The target is the mycobacterial lipoprotein LpqN, or possibly one domain of it: MPGIVTTHPEHIPPDTVACSPSLTGEGRATLASVSDPAAPRITISVPDGWTSTPGSGATALTLTGPNGMSATVTIAPTDRQPDSAFLAYTASLGGSMRRLNFLVTGVPFCGFSSELLTGALQGSSGPIEFADRIAHIWTNTKNYLVAIHLEGPAAVPGFRSAKSALMQNFAVLIP

The starting binder is a nanobody: EVQLVESGGGLVQAGGSLRLSCVASGIGANLDNMAWYRQPPGNERDWVATIGGDDTDYADSVKGRFTVSRDNAKNTLYLQMNSLEPEDTATYYCWDLNAYIWGQGTLVTVSS

The site spans the target's R98 to N101 loop, strand residues A120, Q122, P127 and E129 with the S124 to G126 loop among them, the A154 to V156 loop, and helical F159 and R160. All three nanobody CDRs reach it, as do framework residues W47 and W102. Numbering runs sequentially along each chain rather than following an antibody scheme.

All structures and binding outcomes here are computed, not measured. Each round tests a replacement in the parent sequence, the best design so far.

## Round 1: G52A

Adding G52A to the binder should leave binding about the same. In CDR2, the glycine backbone hydrogen-bonds to target R98. Alanine trades that bond for contact with target L100, which binder L97 also gains and binder N33 loses. These shifts may cancel, and the parent sequence stays.

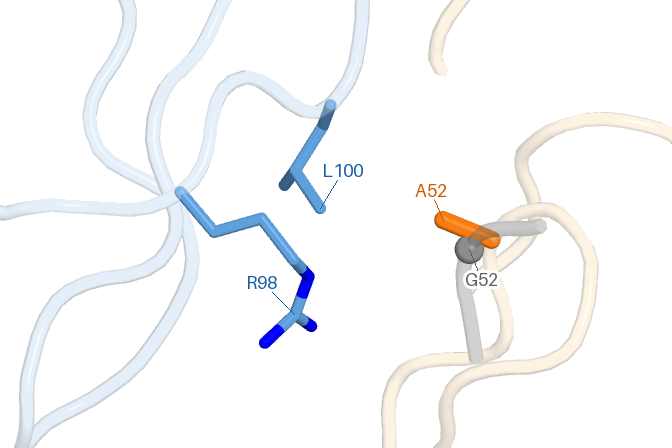
G52A beside target R98 and L100, with the old side chain in gray, the new in orange and target residues in blue. Each close-up shows one of several predicted models, with close polar atoms joined by dashes; a bond that most other predictions lack is treated as absent in the text.

## Round 2: D57L

Variant D57L is predicted to lower affinity sharply. This CDR2 aspartate forms a salt bridge with target R98 and rests against target Q122. Leucine cannot pair with the arginine's charge, a likely reason the variant has no reliable modelled placement.

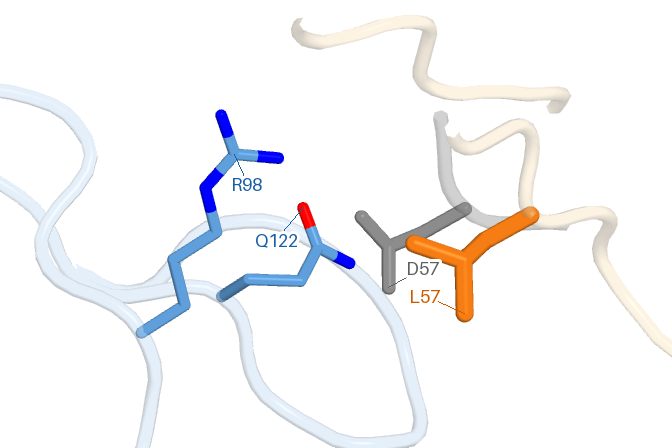
D57L with target R98 and Q122.

## Round 3: Y100K

For Y100K, the computed consequence is a large loss. The CDR3 tyrosine lies against target E129 and hydrogen-bonds to it. Lysine could in principle pair with glutamate, but no convincing complex emerges, suggesting that opposite charge cannot replace the tyrosine's fit.

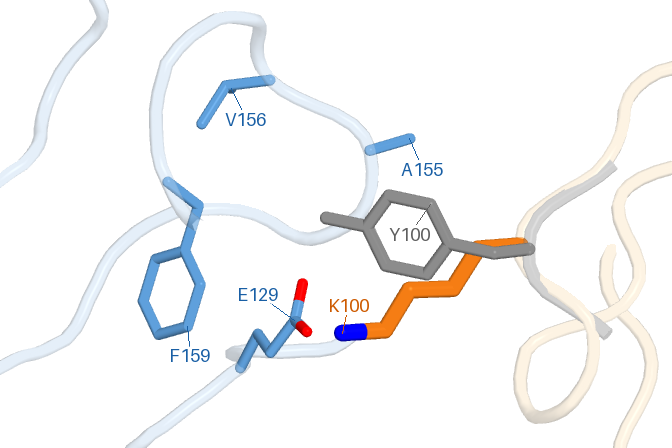
Y100K laid onto the parent's pose, with target E129, A155, V156 and F159.

## Round 4: Y100R

Adding Y100R should make binding much weaker. Arginine offers a flat, hydrogen-bonding tip in place of the tyrosine at target E129, yet the binder's position becomes uncertain. A flexible cation seems a poor substitute, perhaps partly because target R160 is nearby.

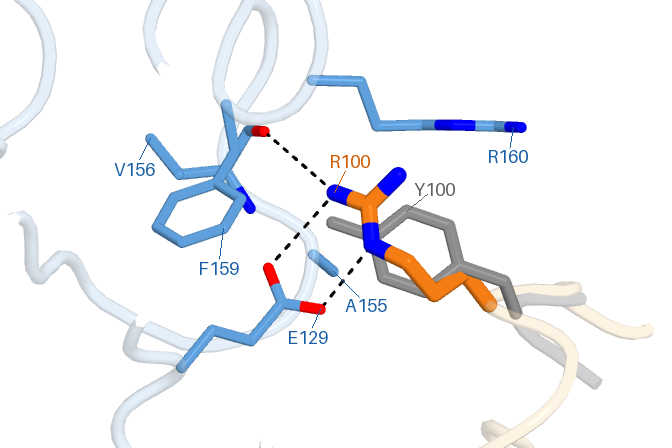
Y100R with target E129, A155, V156, F159 and R160.

## Round 5: N33W

Variant N33W is predicted to enhance affinity. The CDR1 asparagine touches target L100 and hydrogen-bonds to its backbone. Tryptophan gives up the bond but lies across both L100 and N101 of the target, while binder L97 gains contact with that leucine. Broader burial of the loop plausibly pays for the lost bond. W33 joins the parent sequence.

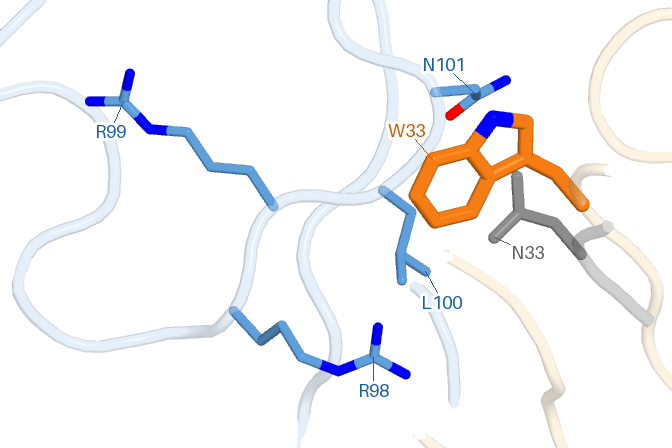
N33W against target R98, R99, L100 and N101.

## Round 6: D57Y

With D57Y, the expected result is a large loss of binding. Tyrosine can hydrogen-bond and stack against arginine, but it removes the aspartate's salt bridge to target R98 and adds bulk near target Q122. No trustworthy arrangement is found.

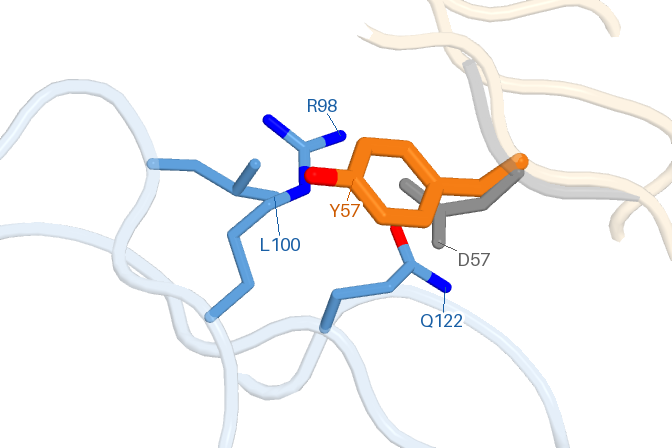
D57Y laid onto the parent's pose, with target R98, L100 and Q122.

## Round 7: D57G

Adding D57G should weaken binding greatly. Glycine removes the side chain that meets target R98 and Q122, and the docking again becomes uncertain. Since glycine adds no bulk, the missing carboxylate is the simplest explanation shared with leucine and tyrosine.

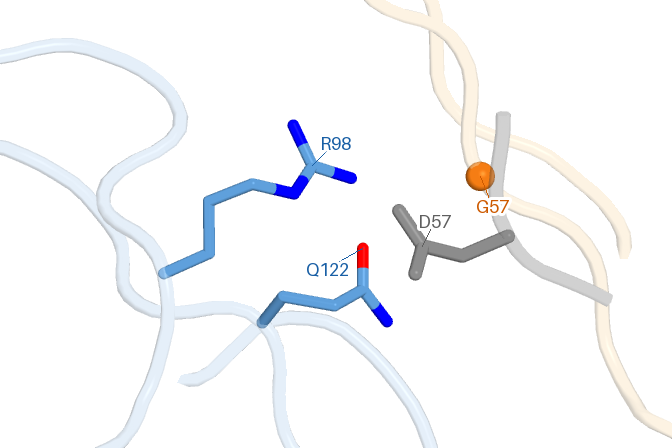
D57G with target R98 and Q122.

## Round 8: D57E

Variant D57E is predicted to lower affinity, though less severely than the uncharged replacements. Glutamate keeps the salt bridge to target R98 and the contact with target Q122, so the contacts do not explain the drop. Its extra length and flexibility may fit less well. D57 stays.

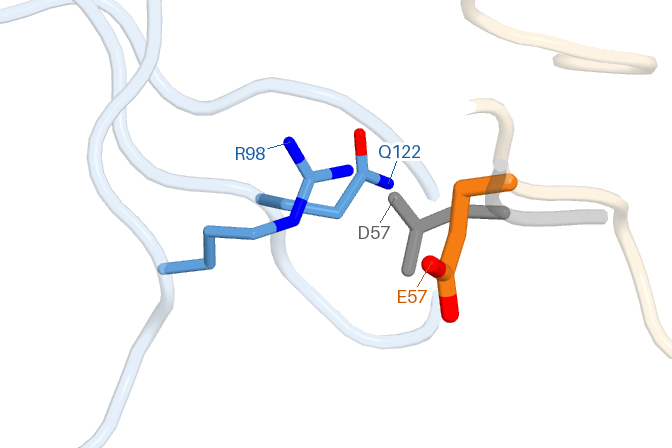
D57E with target R98 and Q122.

## Round 9: T50P

For T50P, the modelled effect is a large loss. The CDR2 threonine touches target L100 and hydrogen-bonds to target Q122. Proline has no hydroxyl and may distort the binder's backbone; either could explain why the complex cannot be placed reliably.

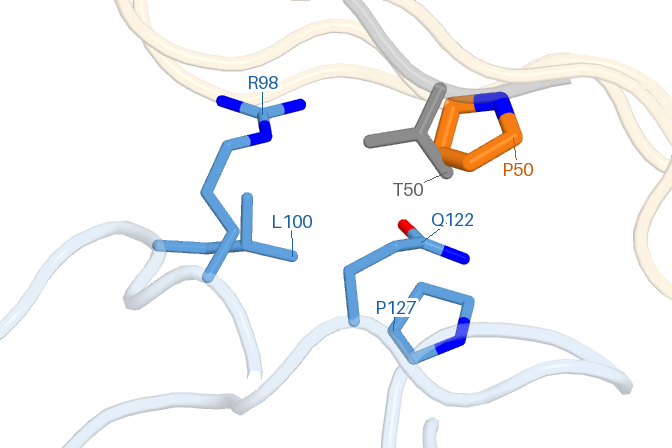
T50P laid onto the parent's pose, with target R98, L100, Q122 and P127.

## Round 10: N98F

Adding N98F should make binding weaker. The binder's N98, in CDR3, hydrogen-bonds to target N101. Phenylalanine only grazes that residue, apparently surrendering a polar interaction without finding a surface to bury its ring against.

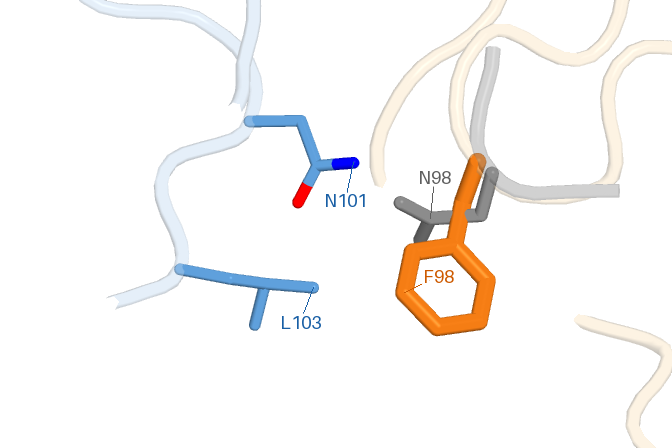
N98F with target N101 and L103.

## Round 11: N98D

Variant N98D is predicted to raise affinity. Aspartate is shaped much like asparagine and keeps the hydrogen bond to target N101. A charged acceptor may strengthen that bond, though the unchanged contacts leave the reason open. D98 enters the parent sequence alongside W33.

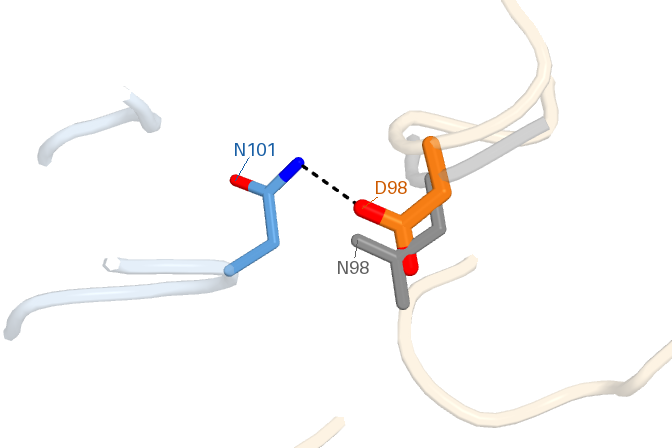
N98D with target N101.

## Round 12: G52F

G52F brings a large computed loss in binding. The glycine's backbone bond to target R98 holds it close to the target loop, and with phenylalanine there is no dependable pose. A space that tolerates alanine's methyl group probably cannot take a ring.

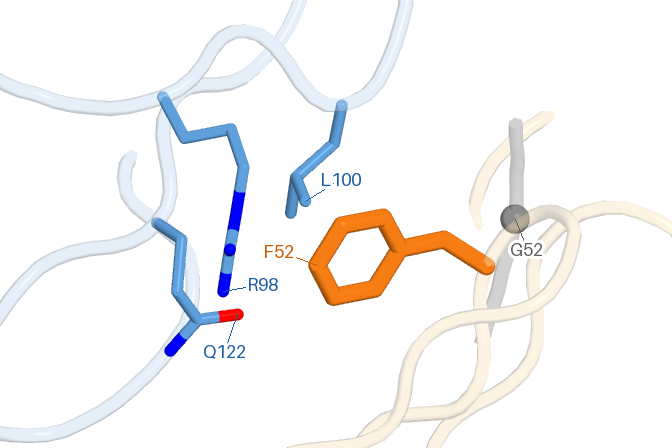
G52F with target R98, L100 and Q122.

## Round 13: Y100F

Adding Y100F should make binding far weaker. In the current parent, the tyrosine touches target E129 and R160. Phenylalanine keeps both contacts but loses the hydrogen bond to E129. Only the hydroxyl is removed, which points to that bond as a major contributor. The binder keeps Y100.

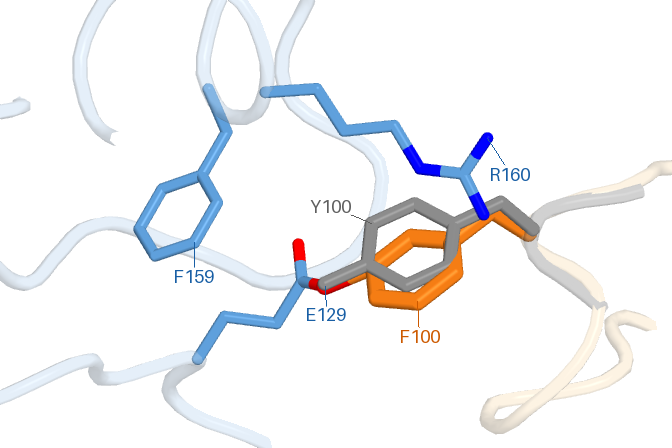
Y100F with target E129, F159 and R160.

## Round 14: D55S

Variant D55S is predicted to reduce affinity. This CDR2 aspartate rests against target R98, and serine does too, so the contacts alone give no reason. D55 forms a salt bridge with that arginine in the starting model, however, and its charge may help even without a direct bridge.

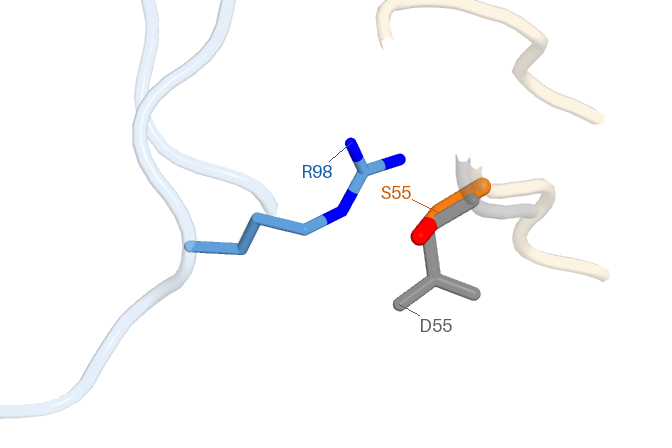
D55S with target R98.

## Round 15: G52E

For G52E, the expected consequence is a large loss. Glutamate gives up the backbone bond to target R98, instead touching target L100 and hydrogen-bonding to the backbone of target N101. Elsewhere, binder W33 reaches target A120, binder Y37 reaches target A155, and binder D55 forms a salt bridge with target R98.

However, binder T50 loses its hold on target L100 and Q122, and binder L97 leaves that leucine. The longer side chain seems to force a poorer seating, despite the new contacts.

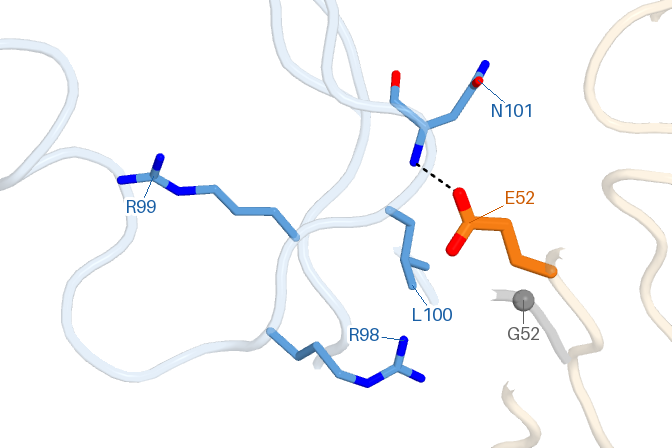
G52E with target R98, R99, L100 and N101.

## Round 16: L97F

Adding L97F should make binding tighter. The CDR3 leucine touches target L100 and N101, with a backbone hydrogen bond to the latter. Phenylalanine keeps all this and extends to target A120 and P127, while binder D55 gains a backbone bond to target R98. The ring likely fills a largely nonpolar space more completely. F97 joins W33 and D98 in the parent sequence.

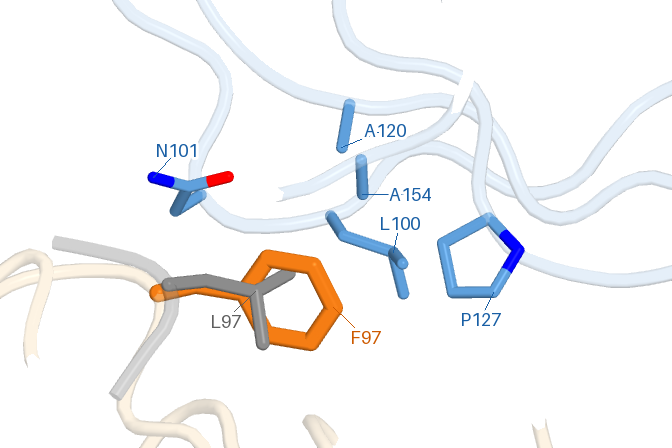
L97F among target L100, N101, A120, P127 and A154.

## Round 17: W33N

Variant W33N, a reversion, is predicted to lower affinity. Asparagine recovers its bond to the backbone of target L100, but both it and binder F97 lack the parent's packing against target N101. Binder T50 gains contact with target Q122, and binder D55 swaps its backbone bond to target R98 for a salt bridge. Covering the loop still appears more valuable, so W33 stays.

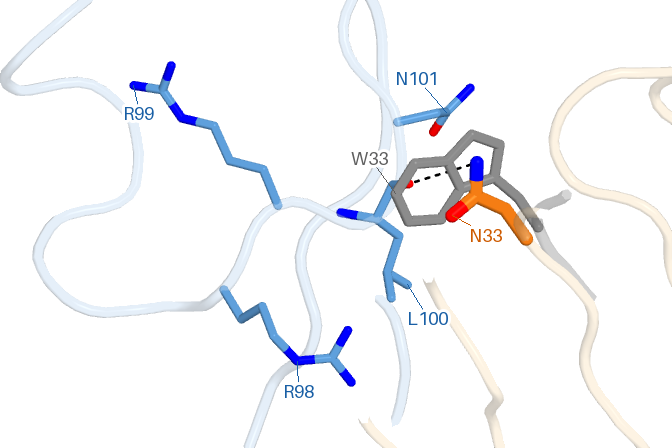
W33N with target R98, R99, L100 and N101.

## Round 18: G52L

With G52L, modelled binding suffers a large loss. Leucine replaces the glycine whose backbone bonds to target R98, and no credible complex results. Together with phenylalanine and glutamate, this suggests a limit on size, whatever the chemistry.

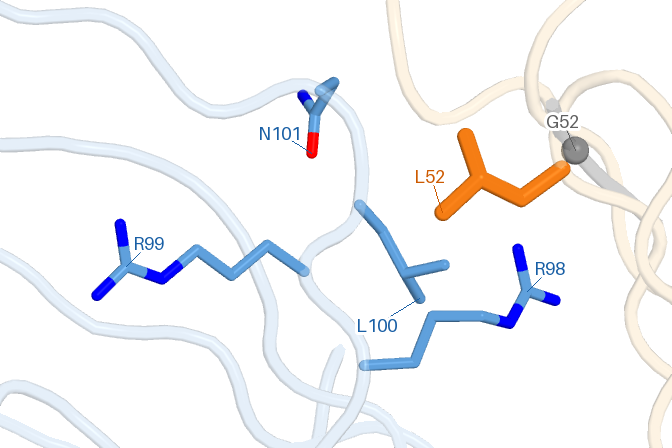
G52L laid onto the parent's pose, with target R98, R99, L100 and N101.

## What the target wants

The best design carries N33W, L97F and N98D. It has a confidently modelled interface and is predicted to bind far better than the start: EVQLVESGGGLVQAGGSLRLSCVASGIGANLDWMAWYRQPPGNERDWVATIGGDDTDYADSVKGRFTVSRDNAKNTLYLQMNSLEPEDTATYYCWDFDAYIWGQGTLVTVSS

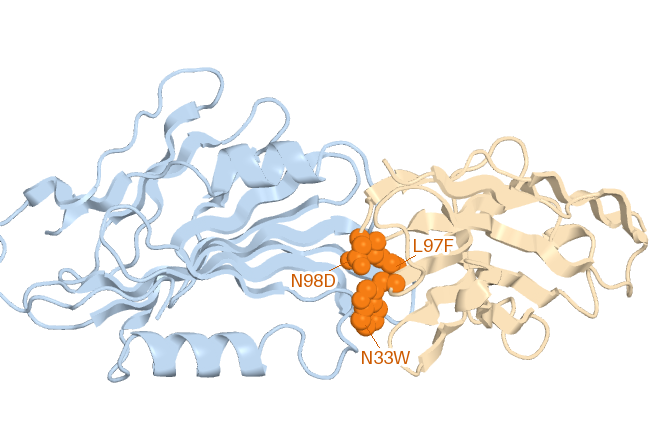
The final complex, with the target in pale blue, the binder in pale orange and side chains that differ from the start as orange spheres.

The predictions favor aromatic coverage of target L100 and N101 by binder W33 and F97, with F97 also reaching target A120 and P127. Binder W47 lies along target Q122 and S125 to P127, while binder W95 and W102 meet target A155, although these tryptophans remain untested.

The favored polar contacts are more specific. Target R98 prefers aspartates at binder positions 55 and 57, especially the salt bridge from D57. Target E129 calls for the hydroxyl-bearing ring of binder Y100, and target Q122 hydrogen-bonds with binder T50. Aspartate is also preferred at binder position 98, though its bond to target N101 is not evident in the final model.

On the binder, the predictions argue against anything larger than alanine at 52, proline at 50, loss of charge at 55 or 57, a longer acid at 57, phenylalanine at 98, and a cation or a ring without its hydroxyl at 100.